Side-chain substitutions in a nanobody against a bacterial DUF4304 protein

Our target is a DUF4304 domain-containing protein from bacteria: MATSDFIQELKSLGYEPQEPAQNKVCFLYVVDAGKNRGKKVWLGFENLQDFPLNCPHGPHFKPIDDGWVNPSLGTHSSSFGTNWRHWSRPFNEWNRTKKTVKEYLAHIKNLLLRL

Here is the starting nanobody, numbered sequentially along the chain: QVQLQESGGGLVQAGGSLRLSCAASGNINSSHLMGWYRQAPGKERELVAGIYTRRYTSYADSVKGRFTISRDNAKNTVYLQMNSLKPEDTAVYYCAVAGPGSTFRRREVDYWGQGTQVTVSS

Predicted starting complex, target first:
Amino acid sequence: MATSDFIQELKSLGYEPQEPAQNKVCFLYVVDAGKNRGKKVWLGFENLQDFPLNCPHGPHFKPIDDGWVNPSLGTHSSSFGTNWRHWSRPFNEWNRTKKTVKEYLAHIKNLLLRL
Amino acid sequence: QVQLQESGGGLVQAGGSLRLSCAASGNINSSHLMGWYRQAPGKERELVAGIYTRRYTSYADSVKGRFTISRDNAKNTVYLQMNSLKPEDTAVYYCAVAGPGSTFRRREVDYWGQGTQVTVSS
Repeated sequence: MATSDFIQELKSLGYEPQEPAQNKVCFLYVVDAGKNRGKKVWLGFENLQDFPLNCPHGPHFKPIDDGWVNPSLGTHSSSFGTNWRHWSRPFNEWNRTKKTVKEYLAHIKNLLLRL
Repeated sequence: QVQLQESGGGLVQAGGSLRLSCAASGNINSSHLMGWYRQAPGKERELVAGIYTRRYTSYADSVKGRFTISRDNAKNTVYLQMNSLKPEDTAVYYCAVAGPGSTFRRREVDYWGQGTQVTVSS
């Protein structure tokens, strides 16, 4: 199952994913670079039915720690709820990757680095 | 609905220890956040300790090194081991539960226990 594969790959990387609602996955992430380095954030993903053929449509995020620096552009309201934002950033190179969660998370790390 | 039952409060001498327990029942699972708040007379309710995941906990600065939060997911029970207690730890301690993906901001807490009194005499 595509969603269960995404979850299992997160677990193999040492994360603790949760399913807050049907077709939604989230996990706690500690930012390791950029303006938010050292801060905790919930990362959320939905619409994973065709993973890994297609990657997620950008992360949803909910900051935990104070002083979080939001992206200046490309965030929208989120289906995950109040205090969540959807960061709609395409991963145009997805089809040239091995299509793993690790590679998708590298995309997220690069986005966070450039803040 | 979630029901919370706290236990373990009481009177203790400064330097002593207590262990608080909070058993949760109802529509709750390991993805819910569990934690402890406290409220001293005339003060606002404040976070003492919380568990986001097995790997990530949060503690108030005033209790770091003295208090340890832990959780038994099979029993949906959260514990607060309180060591080296001080008179300023005197408060009503409240169990708190929040949904998956929440924080321990007070307004994000979904369920509160009735509270258990902890009194630390000098």

All the structures and binding changes we discuss are computational predictions, not experimental observations.

We begin with S31N+R54P in the nanobody, and predicted affinity decreases. In the starting design, S31 of CDR1 rests against target Q18, and R54 of CDR2 forms a salt bridge with target E16. The variant cannot be placed reliably on the target, so its contacts are unknown. Proline has no charge to offer E16, which may matter, but the substitutions arrive together and we cannot assign blame. The starting design remains the parent, the best design so far, on which we build.

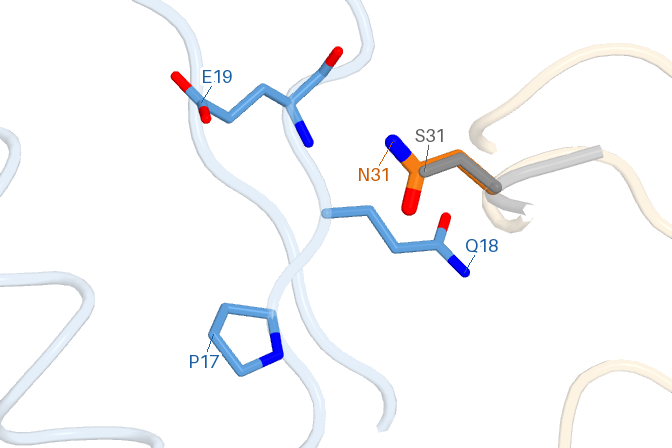
S31N is laid onto the parent's pose near target P17, Q18 and E19, with the old side chain gray, the new one orange and target residues blue. Dashes in these pictures mark polar contacts in a single prediction; a bond that most other predictions lack is treated as absent in the text.

The variant R55L is predicted to bind more weakly. In the parent, this CDR2 arginine donates a hydrogen bond to the backbone of G14, in a target loop. With leucine, no dependable complex emerges. A hydrocarbon side chain cannot make that bond, so it may be a poor partner for this polar spot. We keep R55.

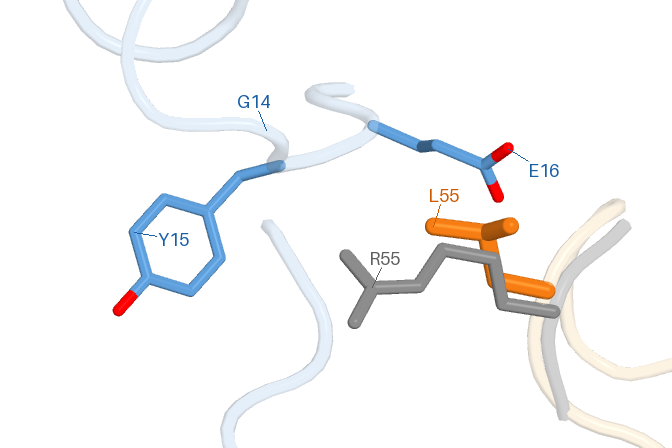
R55L is shown beside target G14, Y15 and E16.

With S58E, also in CDR2, predicted affinity increases. Neither the serine nor the glutamate holds a lasting contact with the target, so the contacts do not explain the gain. The added charge might act at a distance or influence the loop's shape, but that is conjecture. We carry S58E forward in the new parent.

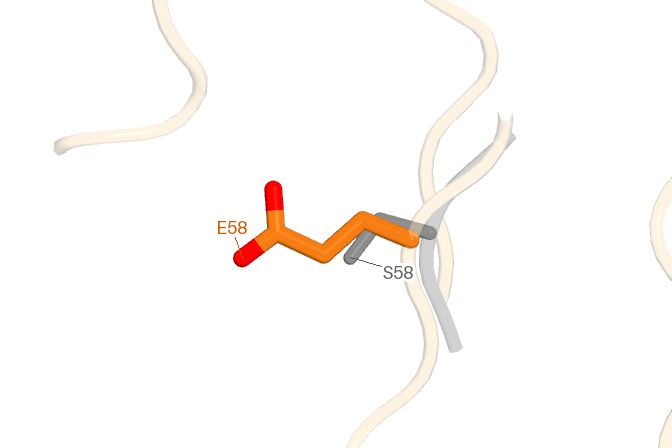
S58E is shown with no target residue near enough to draw.

Now take R54P by itself, which is predicted to be harmful. In the current parent, R54 lies against target E16 and makes a backbone hydrogen bond to it, whereas proline only grazes that glutamate. The nanobody's neighboring R55 picks up a salt bridge to E16, while its G101 loses a backbone hydrogen bond to target Q18. Proline lacks both arginine's reach and a backbone NH, and the new salt bridge apparently does not cover the losses. The parent stands.

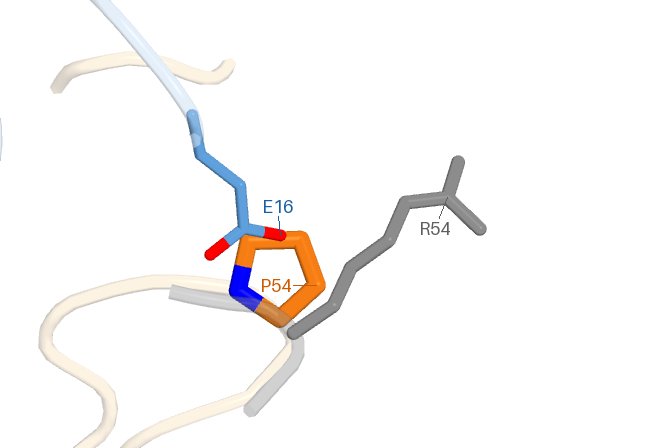
R54P appears next to target E16.

Moving to CDR3, we try S102I, and predicted affinity is much lower. S102 makes a backbone hydrogen bond to W42, on a target strand, and the variant has no trustworthy pose to compare. Isoleucine could make a backbone bond in principle, so we might suspect that its branched side chain keeps the loop from settling close enough. Serine stays.

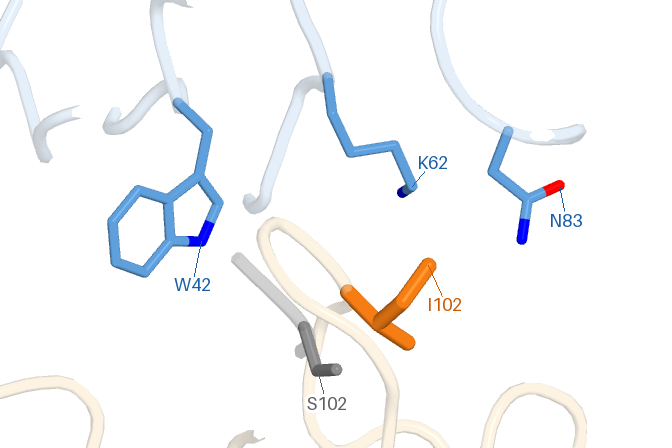
S102I is shown with target W42, K62 and N83.

S102F, at the same position, is predicted to bind far more weakly. The binding arrangement is again uncertain, and we cannot tell whether the backbone bond to target W42 survives. Two differently shaped hydrophobic residues have now fared badly, suggesting that this position needs serine's small size, its polarity, or both. We retain S102.

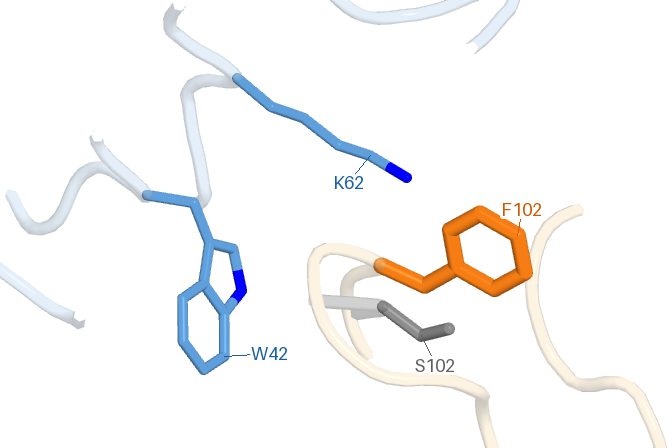
S102F is shown with target W42 and K62.

For S31N+E108N, predicted affinity decreases sharply. The parent's S31 touches target Q18 and makes a backbone hydrogen bond to it, while E108 in CDR3 forms a salt bridge with target K62. We have no reliable picture of the new contacts. Swapping a carboxylate for a neutral amide removes the charge pairing with lysine, a plausible cause, although this pair cannot establish it. Neither substitution is kept.

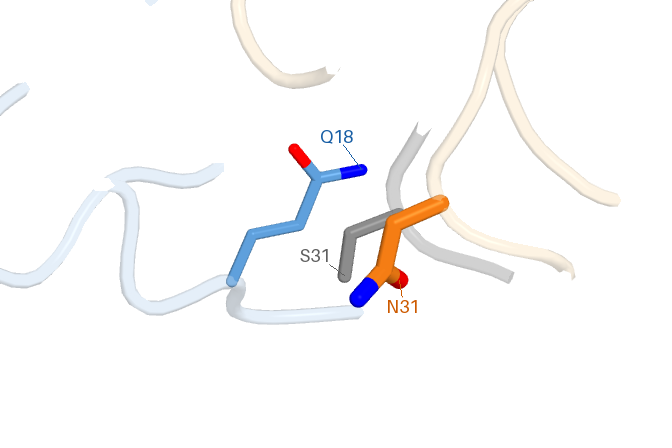
The S31N substitution of this pair is drawn beside target Q18.

The combination R54P+G101L is predicted to bind much more tightly. G101, in CDR3, has only its backbone to offer, and makes hydrogen bonds to target Q18, W42 and K62. Leucine keeps the bond to K62 and trades the others for side-chain packing against target P20, C26, W42 and W84. P54 once more gives up arginine's backbone bond and just brushes target E16. Elsewhere, nanobody Y52 gains contact with target K40 and nanobody R105 gains a salt bridge to target D66, while S31 and P100 lose their packing against target Q18 and P20, respectively.

We have already seen R54P alone lower predicted affinity in this same parent, so the credit goes to adding G101L. The likely reason is that leucine covers a hydrophobic patch that glycine leaves unfilled. Both substitutions join S58E in the new parent.

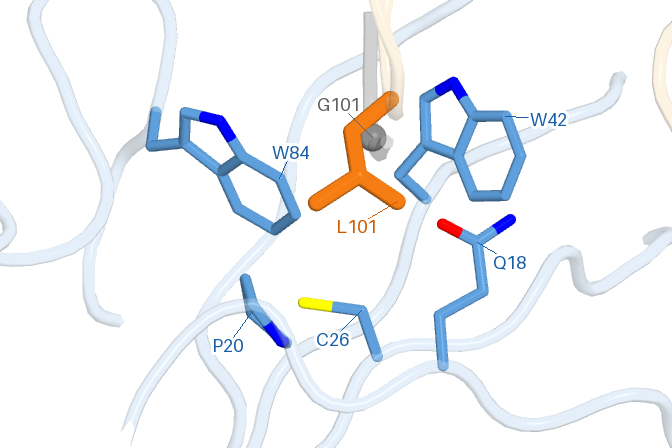
G101L is shown among target Q18, P20, C26, W42 and W84.

R107G is predicted to be very harmful. This CDR3 arginine has no persistent contact with the target, yet without it the nanobody has no well-defined placement. Lost contacts cannot account for that. Perhaps arginine supports the loop from within the nanobody, or glycine makes it too flexible. We leave R107 in place.

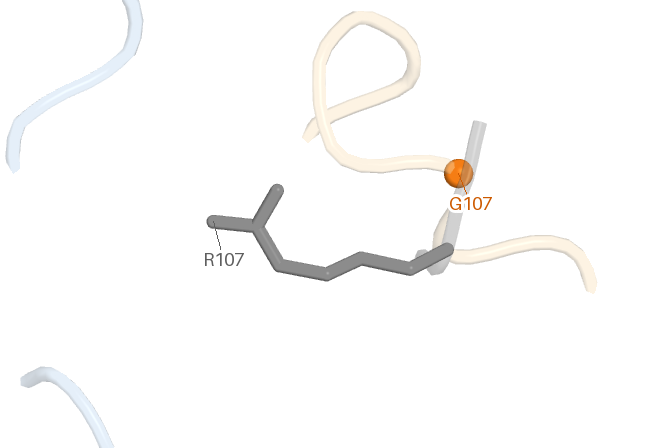
R107G is shown without target residues, as none lies close enough.

When we make Y52F+P100G, predicted affinity is far lower. Y52 in CDR2 sits against target L28, K40 and I64, while P100 in CDR3 only skims target Q18. The variant's contacts cannot be read with confidence. Phenylalanine preserves the ring but drops the hydroxyl, and glycine frees a backbone that proline restrains. Either could be costly, and we keep the parent.

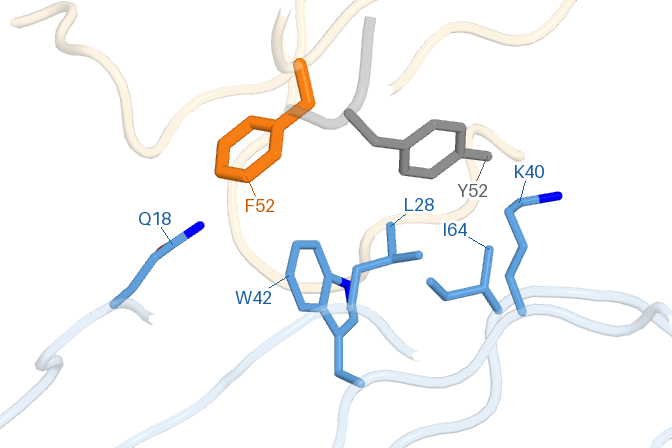
Y52F is laid onto the parent's pose, with target Q18, L28, K40, W42 and I64.

The single substitution E108L brings a large decrease in predicted affinity. Glutamate pairs with the positive charge of target K62, which leucine cannot do, and the variant finds no convincing position on the target. This time E108 changes alone, so we have direct support for its importance, probably through that salt bridge. The glutamate stays.

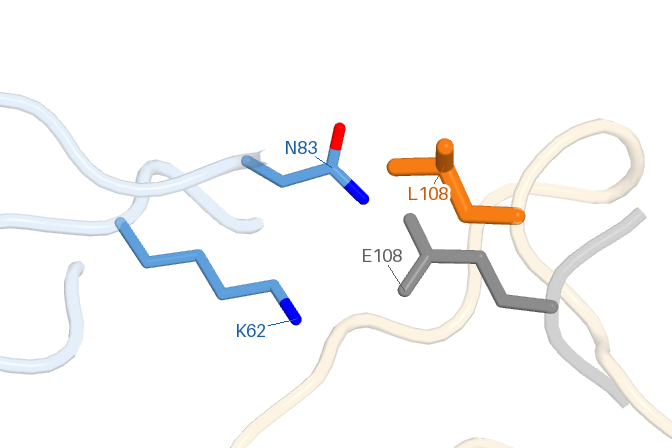
E108L appears alongside target K62 and N83.

Consider S31D+L101G, which is predicted to bind more weakly. Aspartate leans on target Q18 more fully than serine does. Glycine at 101 loses the packing against target P20, C26, W42 and W84, and its backbone bonds to W42 instead of K62. Nanobody P100 regains contact with target P20, while Y52 parts from target K40. Uncovering the hydrophobic patch is the natural explanation, though the new charge at 31 may contribute. We take neither substitution forward.

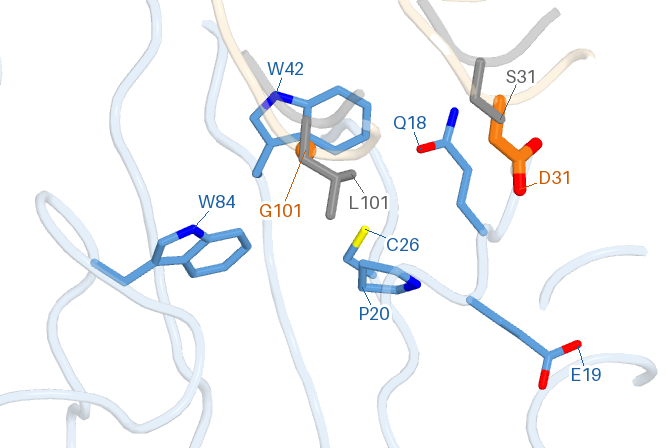
L101G and S31D are shown with target Q18, E19, P20, C26, W42 and W84.

With Y52M+T103F, predicted affinity decreases greatly. In the parent, Y52 meets target L28, K40 and I64, and T103 of CDR3 also rests on I64. The modelled complex is too uncertain to give new contacts. Methionine may be a poor replacement for a flat ring, or phenylalanine may be too bulky for threonine's place. We cannot separate these possibilities, and the parent is unchanged.

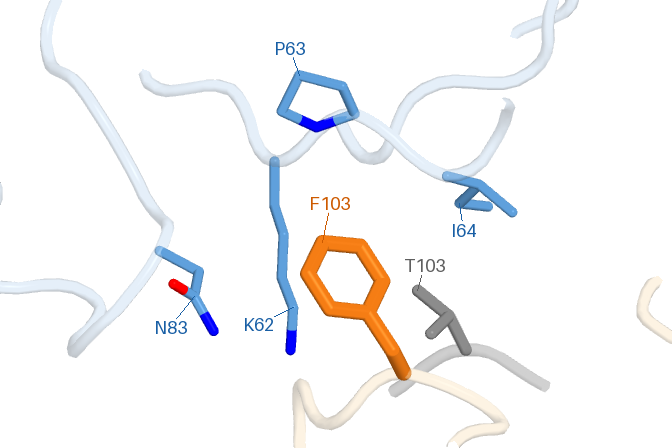
T103F is drawn near target K62, P63, I64 and N83.

E108G is predicted to be strongly harmful. It deletes the side chain that bridges to target K62, and no reliable binding mode remains. Both bulky leucine and tiny glycine do poorly here, which points toward the missing negative charge more than toward size. We keep E108.

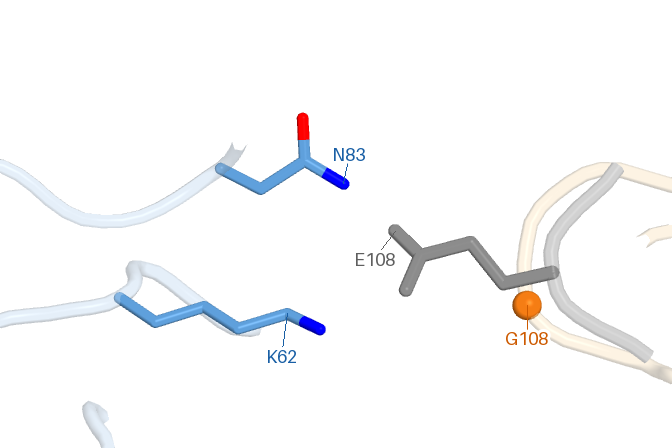
E108G is laid onto the parent's pose beside target K62 and N83.

Back in CDR2, the variant Y56W has much lower predicted affinity. Tyrosine contacts target V30, and tryptophan reaches both V30 and L28 in the target's strands. The contacts therefore do not explain the loss. The larger ring may carry a cost in fit or loop shape, and evidently touching more of the target is no guarantee of improvement. Y56 remains.

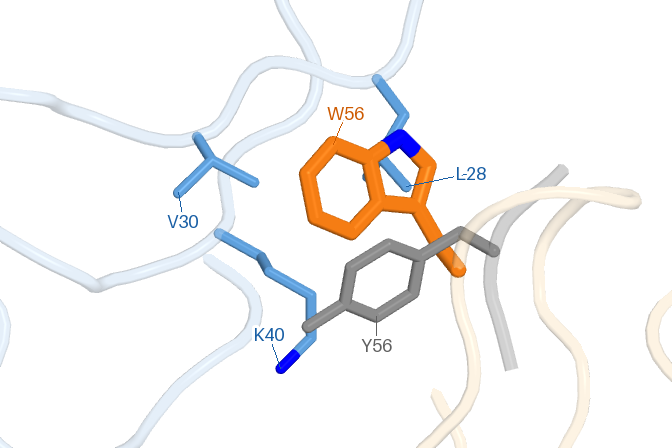
Y56W is shown with target L28, V30 and K40.

Now we make S31N alone, and predicted affinity is higher. The parent's serine hardly reaches target Q18, whereas asparagine packs against it. A slightly longer polar side chain plausibly suits this glutamine, although no hydrogen bond is assigned between them. Notice that S31N appeared earlier in two unfavorable pairs, where its partners or the different parents may have hidden a benefit. It now becomes part of the parent.

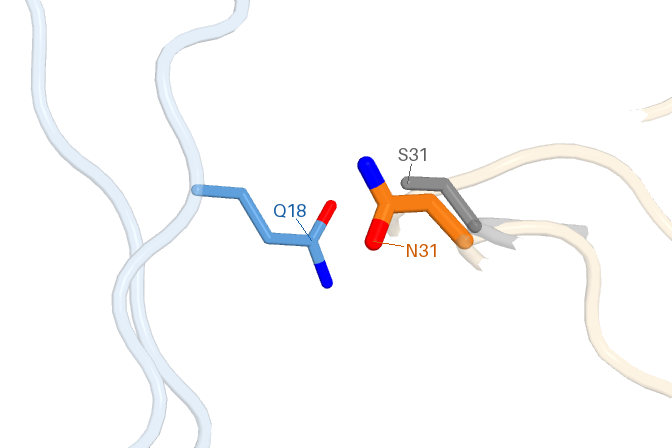
S31N is shown next to target Q18.

The pair N31S+E108N is predicted to bind far more weakly. The parent's N31 packs against target Q18 and its E108 pairs with target K62, but the variant's arrangement is unresolved. Both substitutions may contribute, since one reverses a favorable step and the other removes a charge whose loss has accompanied a large decrease every time. We discard both.

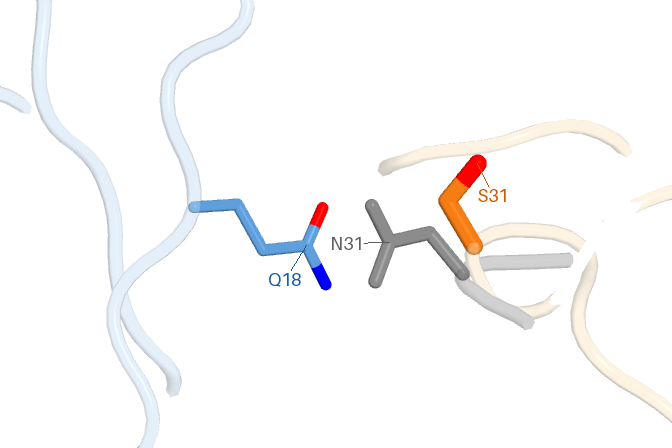
N31S is drawn beside target Q18.

For L101G+R105A, predicted affinity is much lower. L101 covers target P20, C26, W42 and W84 and makes a backbone bond to K62. R105, also in CDR3, hydrogen bonds to the backbone of target I64 and forms a salt bridge with D66. The variant yields no credible pose. Stripping away hydrophobic and charged side chains together probably leaves CDR3 with too little grip, though we cannot apportion the effect. The parent is retained.

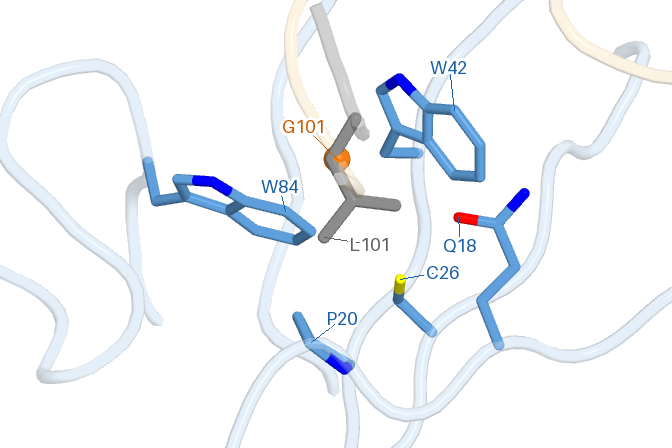
L101G is shown among target Q18, P20, C26, W42 and W84.

The best design overall carries S31N+R54P+S58E+G101L. It is predicted to bind much more tightly than the starting nanobody, and its interface is modelled with confidence.

Its sequence is: QVQLQESGGGLVQAGGSLRLSCAASGNINSNHLMGWYRQAPGKERELVAGIYTPRYTEYADSVKGRFTISRDNAKNTVYLQMNSLKPEDTAVYYCAVAGPLSTFRRREVDYWGQGTQVTVSS

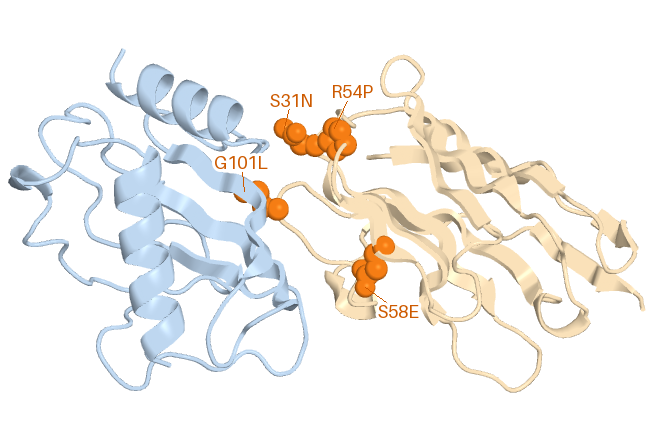
The whole final complex has the target in pale blue and the nanobody in pale orange, with side chains that differ from the start as orange spheres.

So what does this target want from a binder? The predictions favor a CDR3 that combines hydrophobic packing with complementary charges. Leucine at 101 covers the target patch of P20, C26, W42 and W84, and glutamate at 108 pairs with target K62. A small polar serine at 102 appears to suit the backbone bond to target W42. T103 against target I64 and R105 against target D66 complete this surface, although neither was changed alone.

In CDR2, the favored design sets tyrosines 52 and 56 against the largely nonpolar surface of target L28, V30 and I64, with K40 alongside. Nanobody T53 and R55 supply hydrogen bonds to the target loop bearing G14 and E16. The predictions also favor asparagine at 31, against target Q18, and glutamate at 58, for reasons the contacts do not reveal. P54 came along with L101 and has shown no benefit of its own.

The predictions argue against removing the charge at 108, putting large hydrophobic residues at 102, replacing R55 with leucine, or enlarging Y56 to tryptophan. They also caution against glycine at 107, where the favored arginine matters even without a steady contact with the target.